Edits to a nanobody against a UPF0033 domain-containing protein

The target was a UPF0033 domain-containing protein from Oceanospirillaceae, possibly a single domain of it. The site comprised strands bearing both charged and nonpolar side chains, with adjoining loops and helices.

Target sequence: MTSSLCHHPSPGLYSSPKTHKASVVSVQQEDKILDMTGVACPMPLLKTKLTLKGLDAGQILKVIATDSGSWRDIPKFVGNSSHRLVEQREDAGEYLFWIERGEG

Starting nanobody (VHH): QVQLVESGGGLVRTGGSLRLSCAASGSGADISLAKWYRQAPGLQREWIATITFTGRTKYASSVEGRFTGSRENEETVYLYLNNLEPEDTAVYYCEVFIQARGRSYWGQGTQVTVSS

The predicted pose of the binder on its target:
Amino acid sequence: MTSSLCHHPSPGLYSSPKTHKASVVSVQQEDKILDMTGVACPMPLLKTKLTLKGLDAGQILKVIATDSGSWRDIPKFVGNSSHRLVEQREDAGEYLFWIERGEG
Amino acid sequence: QVQLVESGGGLVRTGGSLRLSCAASGSGADISLAKWYRQAPGLQREWIATITFTGRTKYASSVEGRFTGSRENEETVYLYLNNLEPEDTAVYYCEVFIQARGRSYWGQGTQVTVSS
């Protein structure tokens, strides 16, 4: 059973992990961008689901989120779906996901 | 542990062809996305090709029409280099995203040298 995880509060302020290698080269494969910066749980996940339904199979959606729950929620949703996460990055407090629309 | 093995580089004459290979192995090593880059001496690393999970491809204008990317299976992608010219001399790199690991992996590069 999956539940919507809206928030993962931490007693301490987590540091943005700036140690990830930043790829400056965009895939330039996305067919649509969903900008969810500044938007709180659960809306980034819900909007991702809705936006993918409007795409054709094989199209790629880029999602930009800042809500920390999205780092786990979006990949979890995609992994339980016919869609495929084709790239994921964290850069300066932004979480970036590229999702290839599946058939379902 | 995911292991990424690149191969296929070497010395070739102008007009020749090579096939580069990028293969992932290990638990959960299905390639979601593969990107090919190259870096010539003294130049910045250049993106040259992308191969998506469903096999869609996109190429940099510098190689379009001469290079072809393909997906063999979930663990292996190729880059076919045709009509090679001395300016194609570079170290070629594969970067793959592995969904099960939530991150990308880089190969160590394979040298391609095109002689006159």

All structures and binding effects described here came from computation, not from experiment. Residues were numbered sequentially along each chain, rather than by an antibody scheme. Each variant was made from, and compared with, the baseline, meaning the best design up to that point.

The first variant combined T52K and K58T in CDR2. Binder Thr52 had hydrogen-bonded to target Glu100, while binder Lys58 lay against target Gln28 and Gln29, bonding to the Gln28 backbone. The pair was predicted to diminish binding greatly, and no reliable complex emerged. Lysine may have been too long for position 52, or threonine too short for position 58.

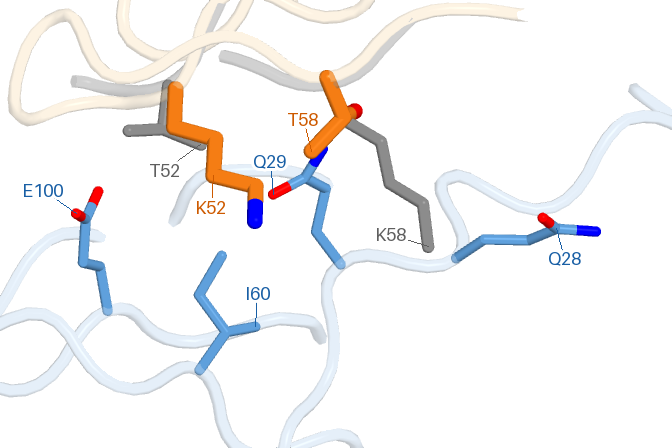
T52K and K58T overlaid on the earlier pose near target Gln28, Gln29 and Glu100, with old side chains gray, new ones orange and target residues blue. Only one of the repeated predictions is pictured each time, with dashes for its possible hydrogen bonds; only those that persist from model to model count as bonds in the text.

D30S, K58R and A100F came next. Binder Asp30 had made a backbone hydrogen bond to target Arg84, Lys58 had met target Gln28 and Gln29, and Ala100 had no consistent partner. By the model, this variant was less likely to bind. Its placement was uncertain, and no single edit could be blamed.

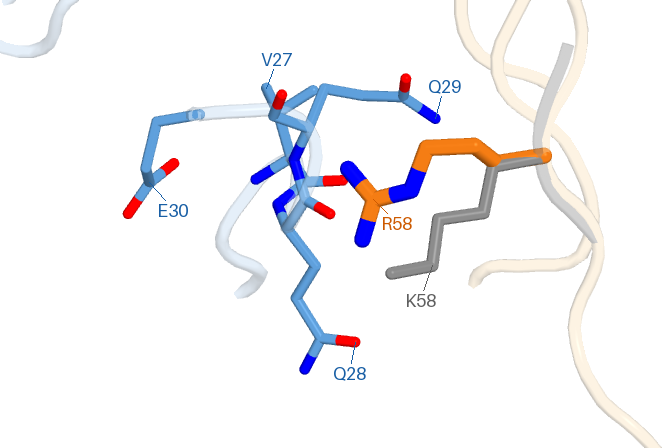
K58R overlaid on the earlier pose beside target Val27 to Glu30.

Another variant joined I31V, T50D and R56F. Binder Ile31 had grazed target Arg84, and Thr50 had grazed target Val27 and Gln29. Binder Arg56 had formed a salt bridge with target Asp31 and bonded to the Gly58 backbone. The set was predicted to be very harmful and gave no dependable pose. Losing the salt bridge while adding an acid to this acidic region was a plausible cause.

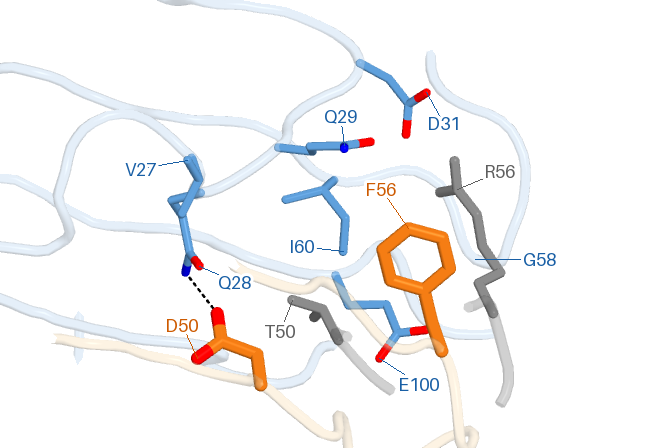
R56F and T50D with target Val27, Gln29, Asp31 and Gly58.

T54I and Q99E replaced binder Thr54, a hydrogen-bond partner of target Glu100, and Gln99, which rested on target Arg84 and Leu85 and bonded to the Leu85 backbone. The model made binding far less likely and settled on no clear pose. Isoleucine lacks threonine's hydroxyl, but the new charge could also have been responsible.

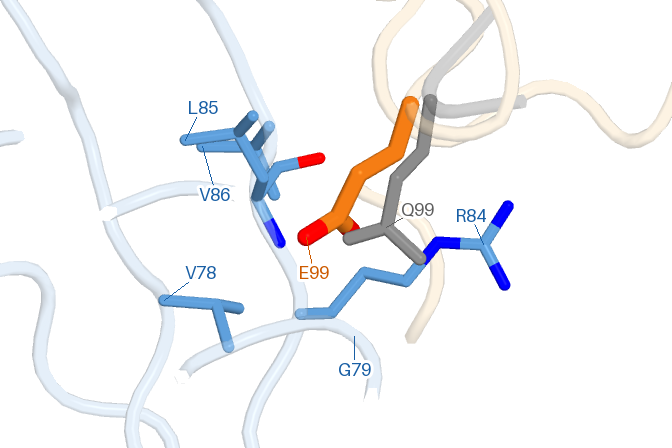
Q99E overlaid on the earlier pose near target Arg84, Leu85 and Val86.

T54H alone changed the same threonine beside target Glu100. It was predicted to boost binding and entered the baseline. His54 kept the packing and hydrogen bonding and showed an additional bond, through its backbone, to Glu100. The ring probably offered the glutamate more surface while remaining polar.

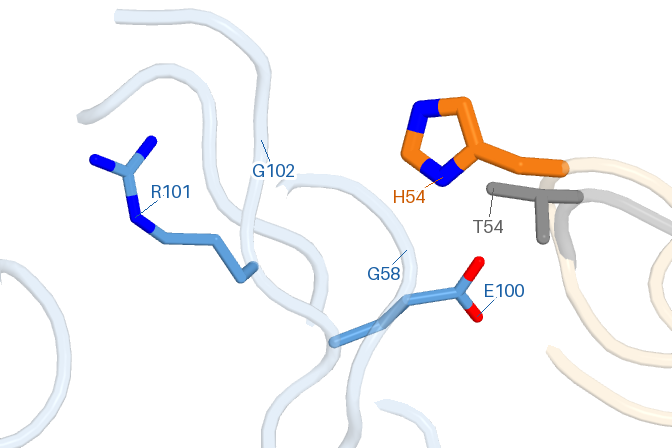
T54H with target Gly58, Glu100, Arg101 and Gly102.

In CDR3, G102L replaced a glycine that only brushed target Gln88. This variant was more likely to bind, by the model, and the edit was carried forward. Binder Leu102 lay against target Pro75 and Gln88, presumably covering surface that glycine had left open.

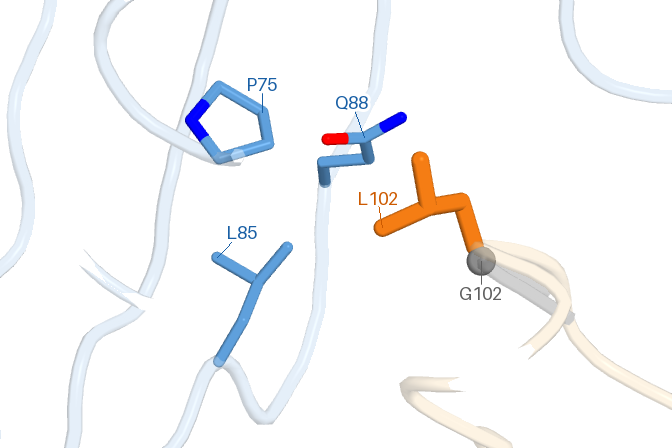
G102L with target Pro75, Leu85 and Gln88.

T50L, T52S and F53Y were made together in CDR2. In this baseline, binder Thr50 had no stable contact, Thr52 touched target Ile60, and Phe53 lay on target Arg84 with its backbone bonded to Glu100. The combination was predicted to be helpful, and all three edits were kept. Leu50 lightly touched target Val27 and Gln29, Ser52 bonded to Glu100, and Tyr53 added a hydrogen bond to Arg84. Elsewhere, binder Asp30 gained a salt bridge to Arg84, and Lys58 traded packing on target Gln29 for a bond to the Gln28 backbone. Closer engagement of Arg84 may have helped, though no edit was isolated.

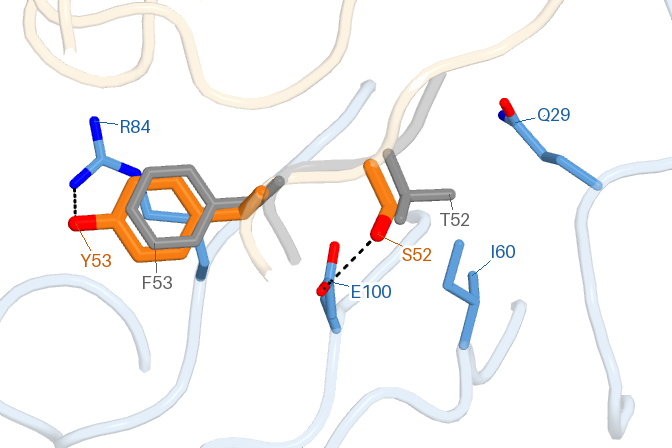
F53Y and T52S with target Gln29, Ile60, Arg84 and Glu100.

L33W and Q99W put tryptophans in place of binder Leu33, which sat on target Val86, and Gln99, which met target Arg84 and Leu85. Predicted binding fell sharply. The nanobody adopted a different pose, with Trp33 at target Lys53 and Gly54, and Trp99 at target Lys32, Thr51, Gly54 and Leu55. The original site probably lacked room for one or both rings.

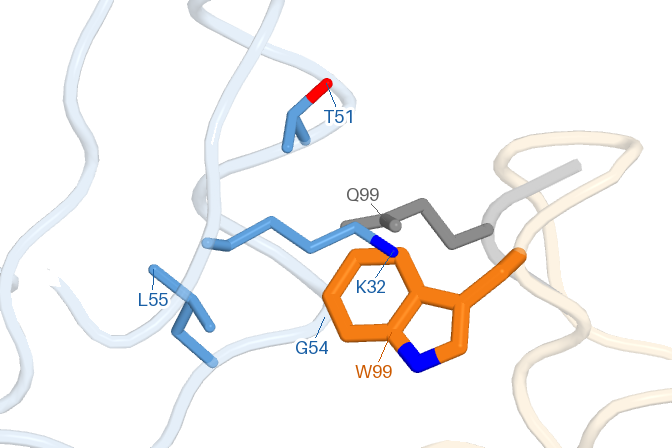
Q99W with target Lys32, Thr51, Gly54 and Leu55, the earlier binder overlaid on the variant's pose.

Q99E was then tested alone, turning the amide beside target Arg84 and Leu85 into an acid. It was predicted to diminish binding greatly. Binder Glu99 kept the old contacts and formed a salt bridge with Arg84, but the pose shifted. Binder Asp30 lost its own bridge to Arg84, and Leu102 left target Gln88. The acids may have competed for the arginine, so an attractive local pairing came at a wider cost.

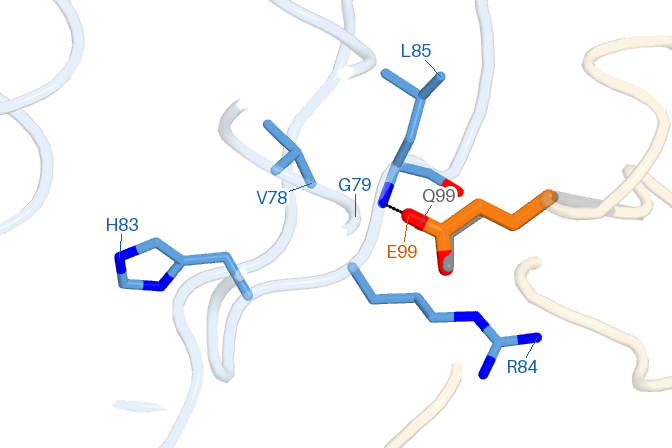
Q99E with target His83, Arg84 and Leu85.

D30G, L33R and L50I altered the binder aspartate paired with target Arg84, the leucine on target Val86 and the leucine near target Val27 and Gln29. This variant was far less likely to bind, by the model, and could not be placed reliably. Likely liabilities were the missing acid and a charge set against nonpolar Val86.

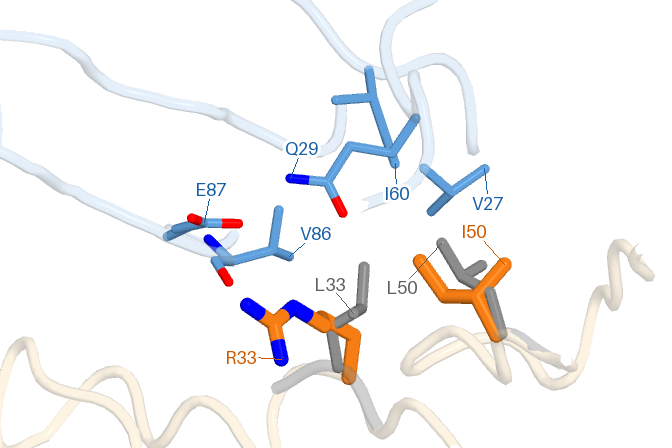
L33R and L50I overlaid on the earlier pose near target Val27, Gln29 and Val86.

S32D changed a CDR1 serine that bonded to target Arg84 and the Leu85 backbone and touched Val86. The edit was predicted to be very harmful, leaving no credible pose. Despite the nearby arginine, aspartate probably fitted poorly, being larger than serine and unable to donate a side-chain hydrogen bond to a backbone carbonyl.

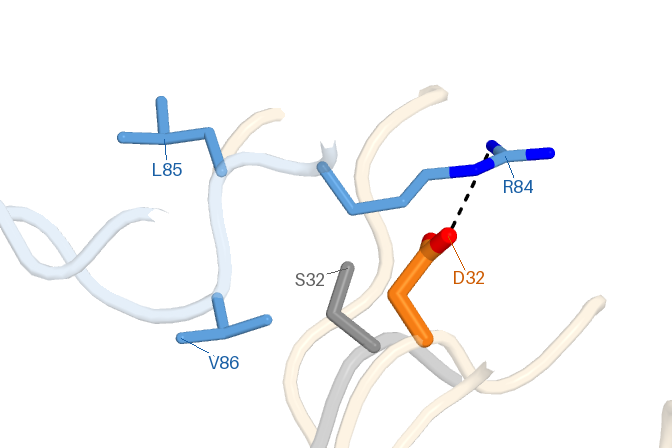
S32D with target Arg84, Leu85 and Val86.

Y53F, H54T and L102G restored starting residues at binder positions contacting target Arg84, Glu100, and Pro75 and Gln88, respectively. Binding became much less likely in the model. Phe53 lost the hydrogen bond to Arg84, Gly102 barely reached Gln88, and the Asp30 salt bridge disappeared. Binder Arg56 gained packing on target Gly58, but binder Glu95 came close to the like-charged target Glu87. Thr54 made the same kinds of contact as histidine, so the backbone bond alone did not explain histidine's earlier advantage.

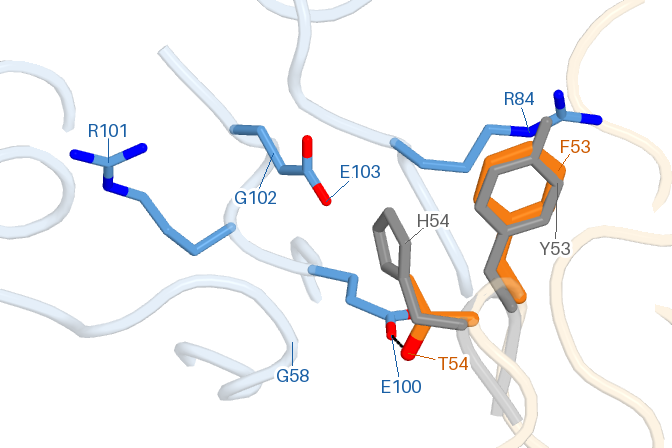
H54T and Y53F with target Arg84, Glu100 and Arg101.

Y53K exchanged the binder tyrosine that lay on and bonded to target Arg84 for lysine. A large loss of binding was predicted, with no trustworthy complex. Lysine removed the aromatic face and probably repelled the arginine.

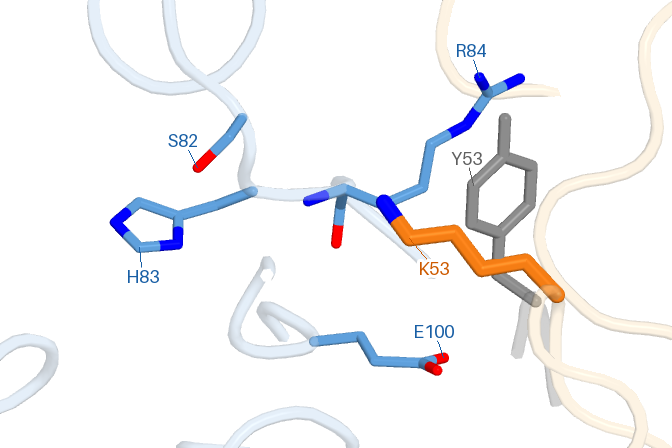
Y53K overlaid on the earlier pose near target Arg84 and Glu100.

K35P replaced a binder lysine that touched target Val27, bonded to Gln29 and formed a salt bridge with Glu87. This edit was predicted to be severely harmful, and the pose was unresolved. Proline could supply neither the charge nor the reach, and may also have distorted the binder's strand.

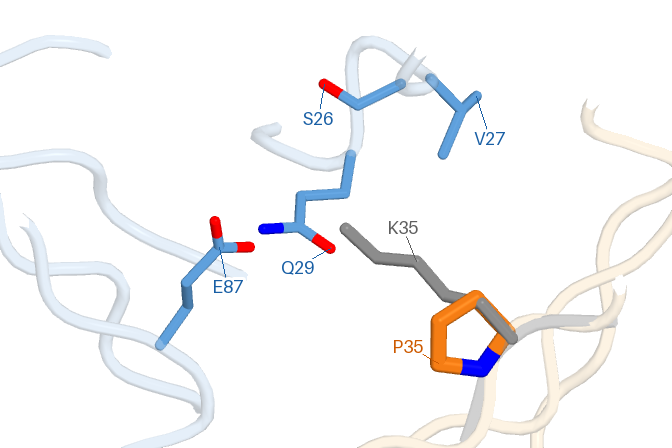
K35P overlaid on the earlier pose near target Val27, Gln29 and Glu87.

I31F enlarged a CDR1 residue that only skimmed target Arg84. The variant was less likely to bind, by the model. Phe31 made equally marginal contact, so the interface offered no explanation.

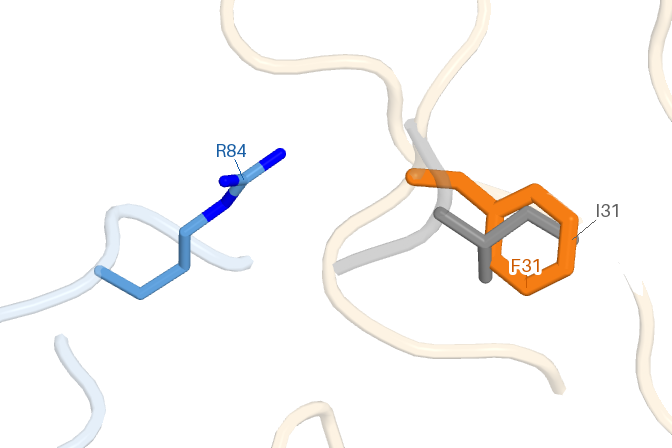
I31F beside target Arg84.

L33M and S52T changed the binder leucine on target Val86 and the serine bonded to target Glu100. Together they were predicted to boost binding, and both were retained. Met33 and Thr52 kept the same contacts. A subtly better fit was possible, but the contacts did not show why the pair helped or which edit mattered.

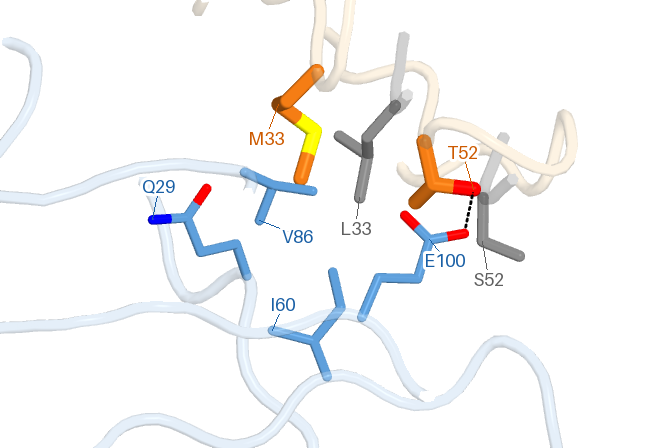
L33M and S52T with target Ile60, Val86 and Glu100.

That variant was the best overall. It differed from the start by L33M, T50L, F53Y, T54H and G102L, had a confidently modelled interface, and was predicted to be far more likely to bind.

Final nanobody: QVQLVESGGGLVRTGGSLRLSCAASGSGADISMAKWYRQAPGLQREWIALITYHGRTKYASSVEGRFTGSRENEETVYLYLNNLEPEDTAVYYCEVFIQARLRSYWGQGTQVTVSS

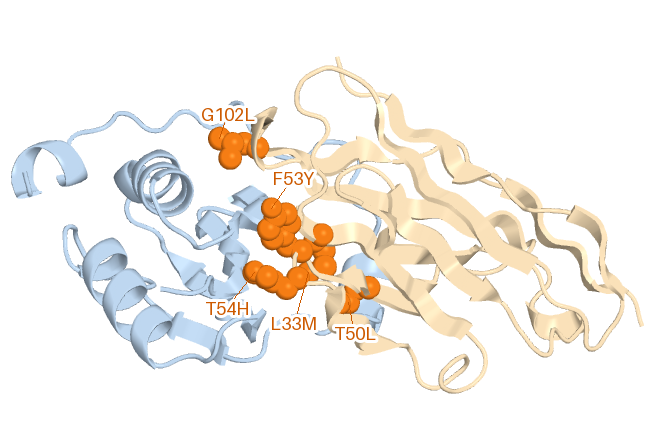
The final complex, with the target pale blue, the binder pale orange and side chains differing from the start as orange spheres.

The predictions favored a binder that engaged the target strand from Arg84 to Gln88. Target Arg84 was best met by an acid at binder position 30, a small hydroxyl at 32, tyrosine at 53 and a neutral amide at 99. Nonpolar side chains suited the rest, with binder Met33 on target Val86, Phe97 along the strand and Leu102 on target Pro75 and Gln88. Target Glu100 favored hydrogen-bond donors, supplied by binder Thr52 and His54. Binder Lys35 and Arg56 paired with target Glu87 and Asp31, and Lys58 bonded to the target Gln28 backbone.

The predictions argued against extra acids at binder positions 32 or 99, lysine at 53, proline at 35 and phenylalanine at 31. On weaker evidence from combined edits, they also disfavored tryptophan at 33 or 99, arginine at 33, and removal of the charges at 30, 56 or 58.